A binder at this site on a bacterial cytidine deaminase faces mixed chemistry: a helix carrying hydrophobic side chains lies beside strands and loops dotted with hydroxyl groups and a lysine. It must cover the greasy parts while giving the polar ones suitable partners. All structures and binding outcomes here come from computational prediction, not experiment.

Target: MTSAELIKSGQERLIESATQAINSAYAPYSQFKVGAAVLTSTGEIFAGCNVENASYGLSMCAERNAIANAIIGSAQDTITIKAIAVANSHNVSCSPCGACRQVIWEFGQNAQVIFRGNQGWQTSTIKDLLPEGFSL

Starting nanobody: QVQLQESGGGLVQAGGSLRLSCAASGTIDSMSLTGWYRQAPGKQREWVAGIYVDGEAYYADFVKGRFTISRDNAKNTVFLQMNSLKPEDTAVYYCNRRQPNQPVYDAPWGKGTQVTVSS

Here is the predicted structure of the unmutated complex.
């Protein structure tokens, strides 16, 4: 098995978890279901899905919910995101929104971000997606 | 099938340094995580540090700044440089390698290497 095949297999596991999370989404307003999965600094995967609200400002993205689950489920007091995958029910090109990029940045300024691009799955870094991320 | 061998433990005075090695055989998995854990007598095994295949490293808060984890991919070996050692660091140190979301109890472990820090 080549190194490229091994790397792809690891990403496929994270993508599968994100894709499975789509099934739990609550998206009656947009009909656009999103699943996310985070791989933590300690090797665990946690999933989340979007949860819409009639007041769109109260809607929760899949990425935030996955991160919240990681915080609850992690054995460590703090977690860092190694990678996050984001999948959607329409299987269309879609990257995390700006607000979710900032939430990912908070927990991992080196995080890999795996999302659906025009040519299939695409991997970027949070630094490339949010080059001037906010830190205190 | 991955097999792991820890080495580099020993007796050292407080303030001293040791470098642990974890040599692995077998196939390198993408996004695999090699972790160092330690277990003192009568205590549960606790995570110390981890490093992914791409070299990104993570540390438990209690050892951050004193320990450095690194890897040599050509030799399939992971190192733990331990500086400013304290008597509280006395433990058997183990390494393991996990695939993403593989349970710790199912992951292969090495046999461990004893670190003893005298006051």
């Amino acid at each position: 098995m080549t190194s490229a095949e091994l790397i792809k297999s690891g990403q496929e596991r994270l993508i599968e978890s994100a894709t499975q999370a789509i099934n739990s989404a609550y998206a009656p307003y947009s009909q656009f279901k999103v699943g996310a999965a985070v791989l933590t600094s300690t090797g665990e995967i946690f999933a989340g899905c979007n949860v819409e609200n009639a007041s769109y400002g109260l809607s929760m993205c899949a990425e935030r919910n996955a991160i919240a689950n990681a915080i609850i489920g992690s054995a460590q007091d703090t977690i860092t995101i190694k990678a996050i995958a984001v999948a959607n029910s329409h299987n269309v090109s879609c990257s995390p929104c700006g607000a979710c990029r900032q939430v990912i940045w908070e927990f991992g300024q080196n995080a890999q971000v795996i999302f659906r691009g025009n040519q299939g799955w695409q991997t970027s870094t949070i630094k490339d997606l949010l080059p001037e991320g906010f830190s205190l | 099938q991955v097999q792991l061998q820890e080495s580099g433990g020993g007796l050292v005075q407080a303030g001293g340094s040791l470098r642990l090695s974890c040599a692995a055989s077998g196939t390198i998995d993408s996004m695999s995580l090699t972790g160092w854990y330690r277990q003192a007598p009568g205590k549960q095994r606790e995570w110390v540090a981890g490093i992914y295949v791409d070299g990104e490293a993570y540390y438990a808060d209690f050892v951050k700044g004193r320990f450095t984890i690194s890897r040599d991919n050509a030799k399939n070996t992971v190192f733990l440089q331990m500086n400013s050692l304290k008597p509280e660091d006395t433990a058997v140190y183990y390494c393991n390698r996990r695939q993403p979301n593989q349970p710790v109890y199912d992951a292969p472990w090495g046999k461990g290497t004893q670190v003893t820090v005298s006051s």

Residues are numbered sequentially along each chain, not by an antibody scheme. Each variant is compared with the baseline, the best design so far.

## Variant 1: position 33

Leu33→Phe, in CDR1, is predicted to impair binding. The leucine rests against target Thr42, whereas the variant cannot be placed reliably. A rigid ring may be too bulky beside this loop.

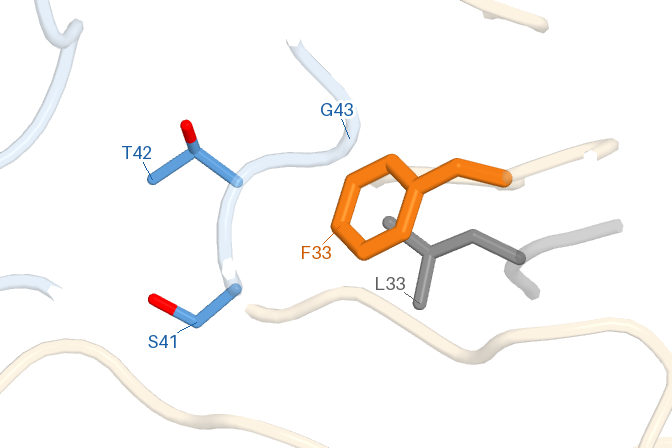
Leu33→Phe near target Ser41, Thr42 and Gly43, with the old side chain gray, the new one orange and target residues blue. Here and below, any dashes link polar atoms that lie close in one sampled model; the description keeps to bonds found in a majority of the models.

## Variant 2: positions 27, 52 and 58

Thr27→Asn in CDR1, with Tyr52→Arg and Tyr58→Ala in CDR2, is predicted to bind far worse. Thr27 has no stable contact, but Tyr52 lies against target Leu39, Ser41 and Lys82 and hydrogen-bonds to the backbone of Thr40 and Gly43. Tyr58 covers target Ser41 and Thr80. No dependable pose emerges. Losing both rings and putting a positive charge near the lysine are plausible causes, though they cannot be separated.

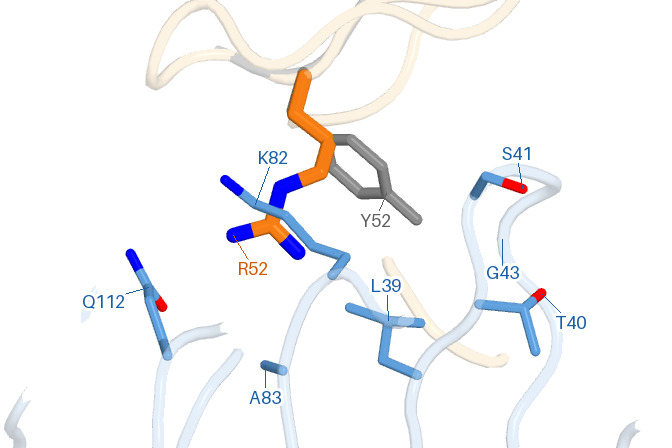
Tyr52→Arg, overlaid on the baseline pose, near target Leu39, Thr40, Gly43 and Lys82.

## Variant 3: position 32

With Ser32→Phe in CDR1, the nanobody is predicted to bind far better. The serine makes no lasting contact, while the ring meets Leu6 and Gly10 on the target helix. Glycine has no side chain, so it probably leaves room for a flat ring beside the leucine. The pose shifts: binder Val53 gains target Ser3 and Leu6, binder Trp47 gains Ser41, and binder Met31 loses its contacts. This becomes the baseline.

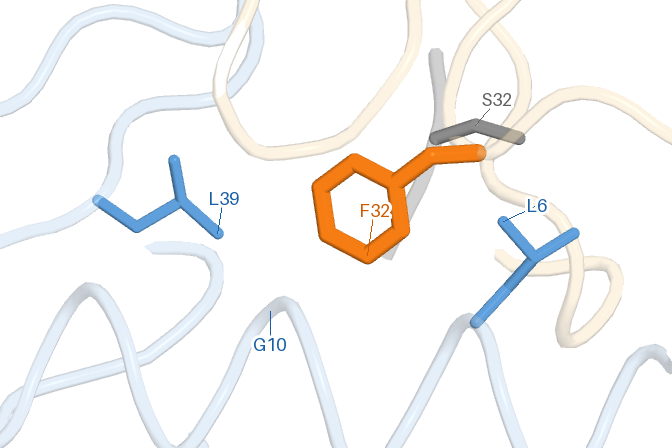
Ser32→Phe near target Leu6, Gly10 and Leu39.

## Variant 4: positions 29, 58 and 100

Combining Asp29→Glu, Tyr58→Arg and Pro100→Ala makes binding much less likely, by the model. In the baseline, Asp29 hydrogen-bonds to the backbone of target Met1, Tyr58 covers target Ser41, Thr80 and Lys82, and Pro100 in CDR3 sits against target Leu6, Ser9 and Gly10. The variant's placement is uncertain. Arginine may repel the lysine and alanine may cover the helix poorly, but no single mutation can be blamed.

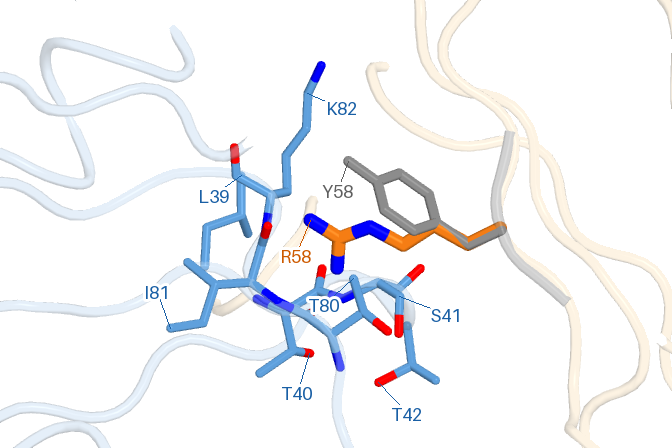
Tyr58→Arg, overlaid on the baseline pose, near target Ser41, Thr80 and Lys82.

## Variant 5: position 56

Glu56→Lys, in CDR2, is predicted to impair binding severely. The glutamate only brushes target Lys82 and Asn110. The new lysine finds no steady partner, and the nanobody takes a different pose. Repulsion from target Lys82 is a likely reason, since charges act even without close contact.

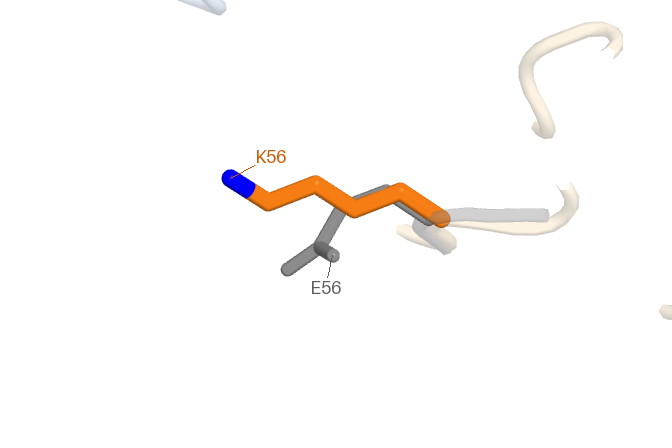
Glu56→Lys, with the old binder overlaid on the new pose and no target residue near enough to draw.

## Variant 6: positions 29, 54 and 58

Together, Asp29→Tyr, Asp54→Tyr and Tyr58→His are predicted to bind much worse. They replace the partner of target Met1, an acid that forms a salt bridge with target Lys82, and the ring over target Ser41 and Thr80. The model settles on no convincing pose. Tyrosine cannot supply the lost negative charge, which may be part of the cost.

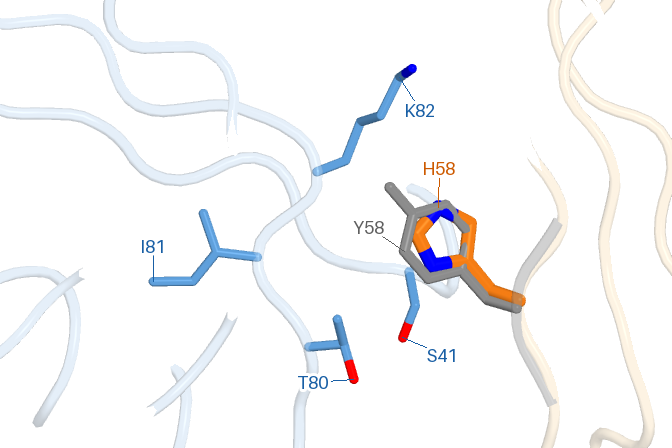
Tyr58→His, overlaid on the baseline pose, near target Ser41, Thr80 and Lys82.

## Variant 7: position 58

Tyr58→Asn alone leaves the nanobody far less likely to bind, by the model. The tyrosine spans target Ser41, Thr80 and Lys82, and without it no reliable pose is found. A short amide probably cannot replace a broad ring, even against polar residues.

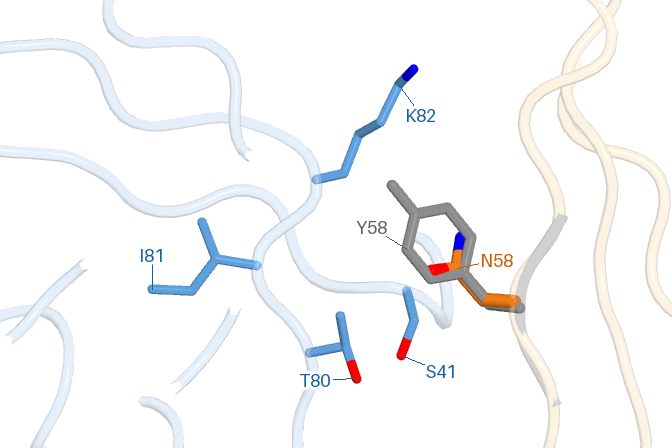
Tyr58→Asn, overlaid on the baseline pose, near target Ser41, Thr80 and Lys82.

## Variant 8: positions 56, 99 and 105

Glu56→Asp, with Gln99→Tyr and Tyr105→Ser in CDR3, is predicted to improve binding. Where the glutamate grazed target Lys82, the aspartate rests against it and forms a salt bridge. Binder Asp54 also gains a hydrogen bond to target Gln112. Position 99 loses a faint contact with target Leu6, and position 105 has no steady contact before or after. The shorter acid may position its charge better, but its share of the gain is not isolated. All three mutations are carried forward.

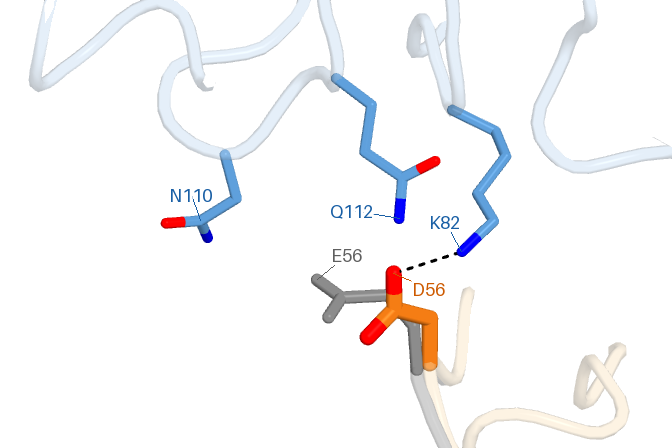
Glu56→Asp near target Lys82, Asn110 and Gln112.

## Variant 9: position 30

Ser30→Asp, in CDR1, leaves predicted binding about the same. Unlike the serine, the aspartate hydrogen-bonds to target Ser3. Binder Phe32 also reaches target Leu39, and binder Tyr99 reaches Leu6. The new hydrogen bond may merely replace one with water. The baseline keeps Ser30.

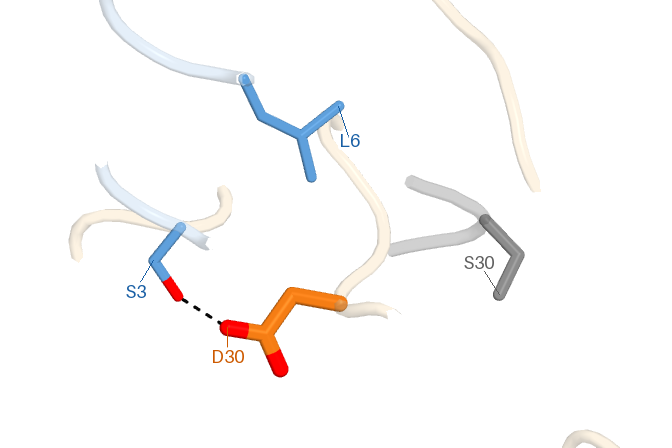
Ser30→Asp near target Ser3 and Leu6, with the old binder overlaid on the new pose.

## Variant 10: position 31

The Met31→Phe variant is predicted to bind better. The methionine has no steady contact in the baseline, and the ring only skims target Leu6. Binder Phe32 gains target Leu39 and binder Tyr99 gains Leu6, but both did so in the previous variant without benefit, so contacts do not fully explain the result. Phe31 joins the baseline.

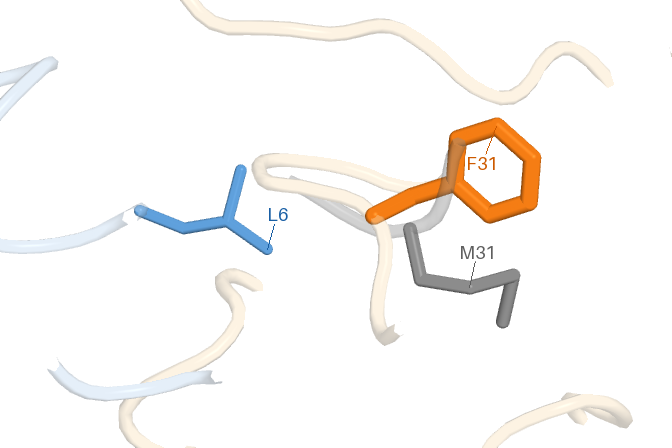
Met31→Phe near target Leu6.

## Variant 11: position 32

For Phe32→Thr, the model predicts much worse binding. The ring covers target Leu6, Gly10 and Leu39, while threonine holds none of them, probably for lack of reach and nonpolar surface. The pose shifts, bringing binder Asp29 and Phe31 to target Gly10 and separating binder Trp47 and Tyr52 from Ser41.

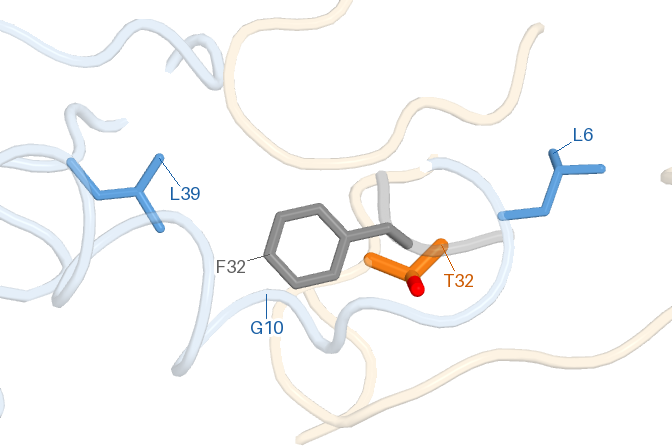
Phe32→Thr near target Leu6, Gly10 and Leu39.

## Variant 12: position 32

Phe32→Ser, a return to the starting residue, is predicted to impair binding sharply. Serine loses all the ring's contacts. Binder Asp29 and Phe31 again move onto target Gly10, while binder Trp47 leaves Ser41 and binder Val53 leaves Ser3. The other retained mutations apparently cannot compensate.

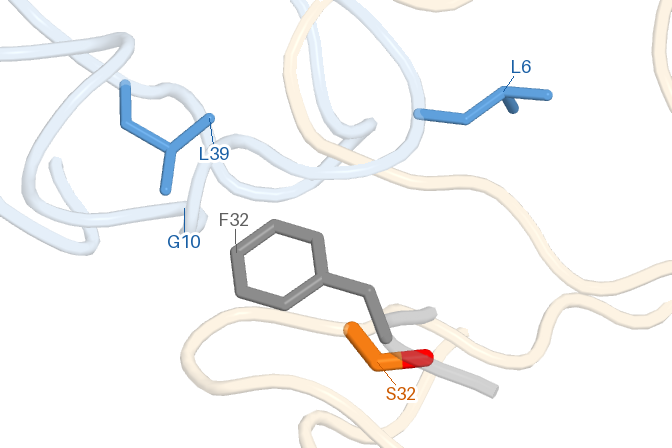
Phe32→Ser near target Leu6, Gly10 and Leu39.

## Variant 13: position 58

With Tyr58→Trp, binding is far less likely, by the model. The tyrosine's fit against target Ser41, Thr80 and Lys82 gives way to an uncertain pose. Since both a smaller and a larger residue fare badly, size and shape seem to matter more than aromatic character alone.

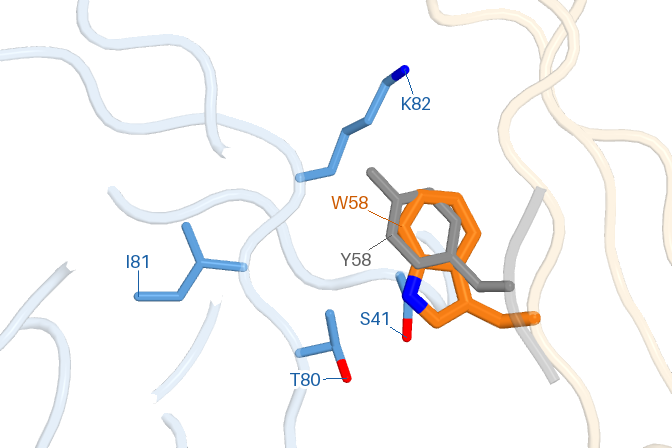
Tyr58→Trp near target Ser41, Thr80 and Lys82.

## Variant 14: positions 32, 58 and 99

The combination of Phe32→Ile, Tyr58→Phe and Tyr99→Ser is predicted to bind far worse. Ile32 keeps target Leu6 but misses Gly10 and Leu39. Phe58 retains the tyrosine's contacts, while Ser99 trades target Leu6 for glancing contact with Arg13 and Gly43. Binder Leu33 gains target Thr42, but binder Pro100 loses Leu6 and Ser9, and binder Asp54 loses Gln112. Poorer coverage of the helix is a reasonable explanation, though a cost from the missing hydroxyl at 58 cannot be excluded.

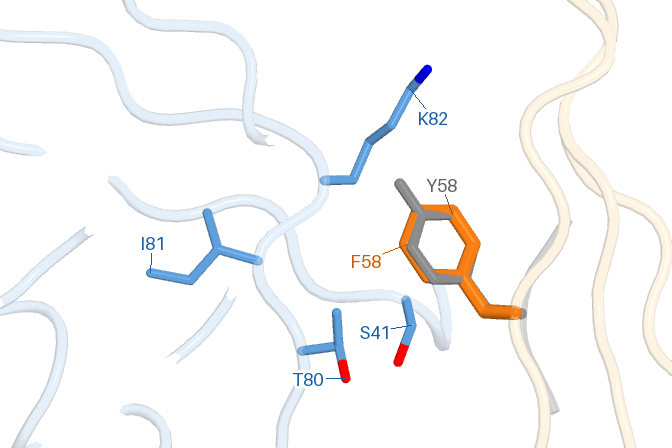
Tyr58→Phe near target Ser41, Thr80 and Lys82.

## Variant 15: position 31

Phe31→Tyr is predicted to bind worse. Either ring only grazes target Leu6, so the contacts do not reveal why the added hydroxyl is unfavorable. Phe31 stays.

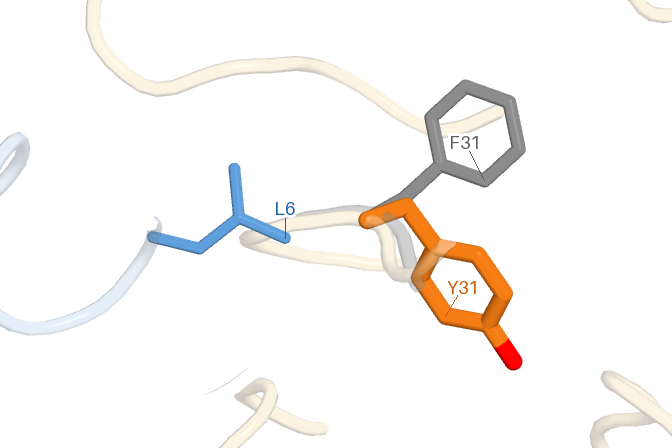
Phe31→Tyr near target Leu6.

## What the predictions favor

The best design is variant 10, carrying Met31→Phe, Ser32→Phe, Glu56→Asp, Gln99→Tyr and Tyr105→Ser. Its interface is modelled with confidence, and it is predicted to bind far better than the starting nanobody.

Final nanobody: QVQLQESGGGLVQAGGSLRLSCAASGTIDSFFLTGWYRQAPGKQREWVAGIYVDGDAYYADFVKGRFTISRDNAKNTVFLQMNSLKPEDTAVYYCNRRYPNQPVSDAPWGKGTQVTVSS

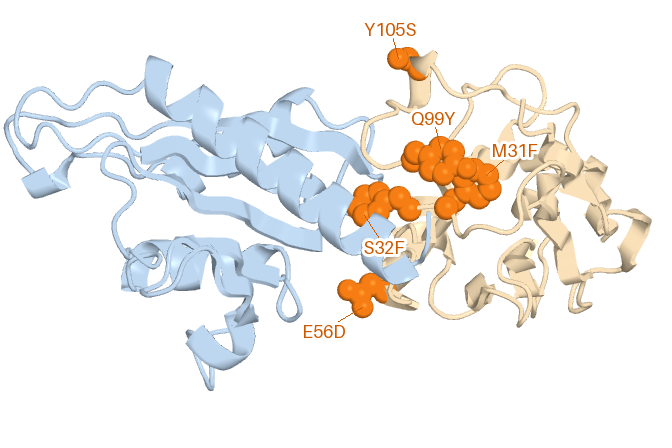
The final complex, with the target pale blue, the binder pale orange and side chains that differ from the start as orange spheres.

The predictions favor nonpolar cover for the target helix. Binder Phe32 spans target Leu6, Gly10 and neighboring Leu39, supported on the helix by binder Val53, Tyr99 and Pro100. At binder position 31, phenylalanine is preferred to methionine or tyrosine.

Around target Ser41, they favor keeping binder Tyr52 and Tyr58, although Tyr52 was only changed alongside other residues. Target Lys82 is best served by acids, here binder Asp54 and Asp56. The binder substitutions to avoid are small polar residues at 32, phenylalanine at 33, a positive charge at 56, and either a short amide or a larger ring at 58.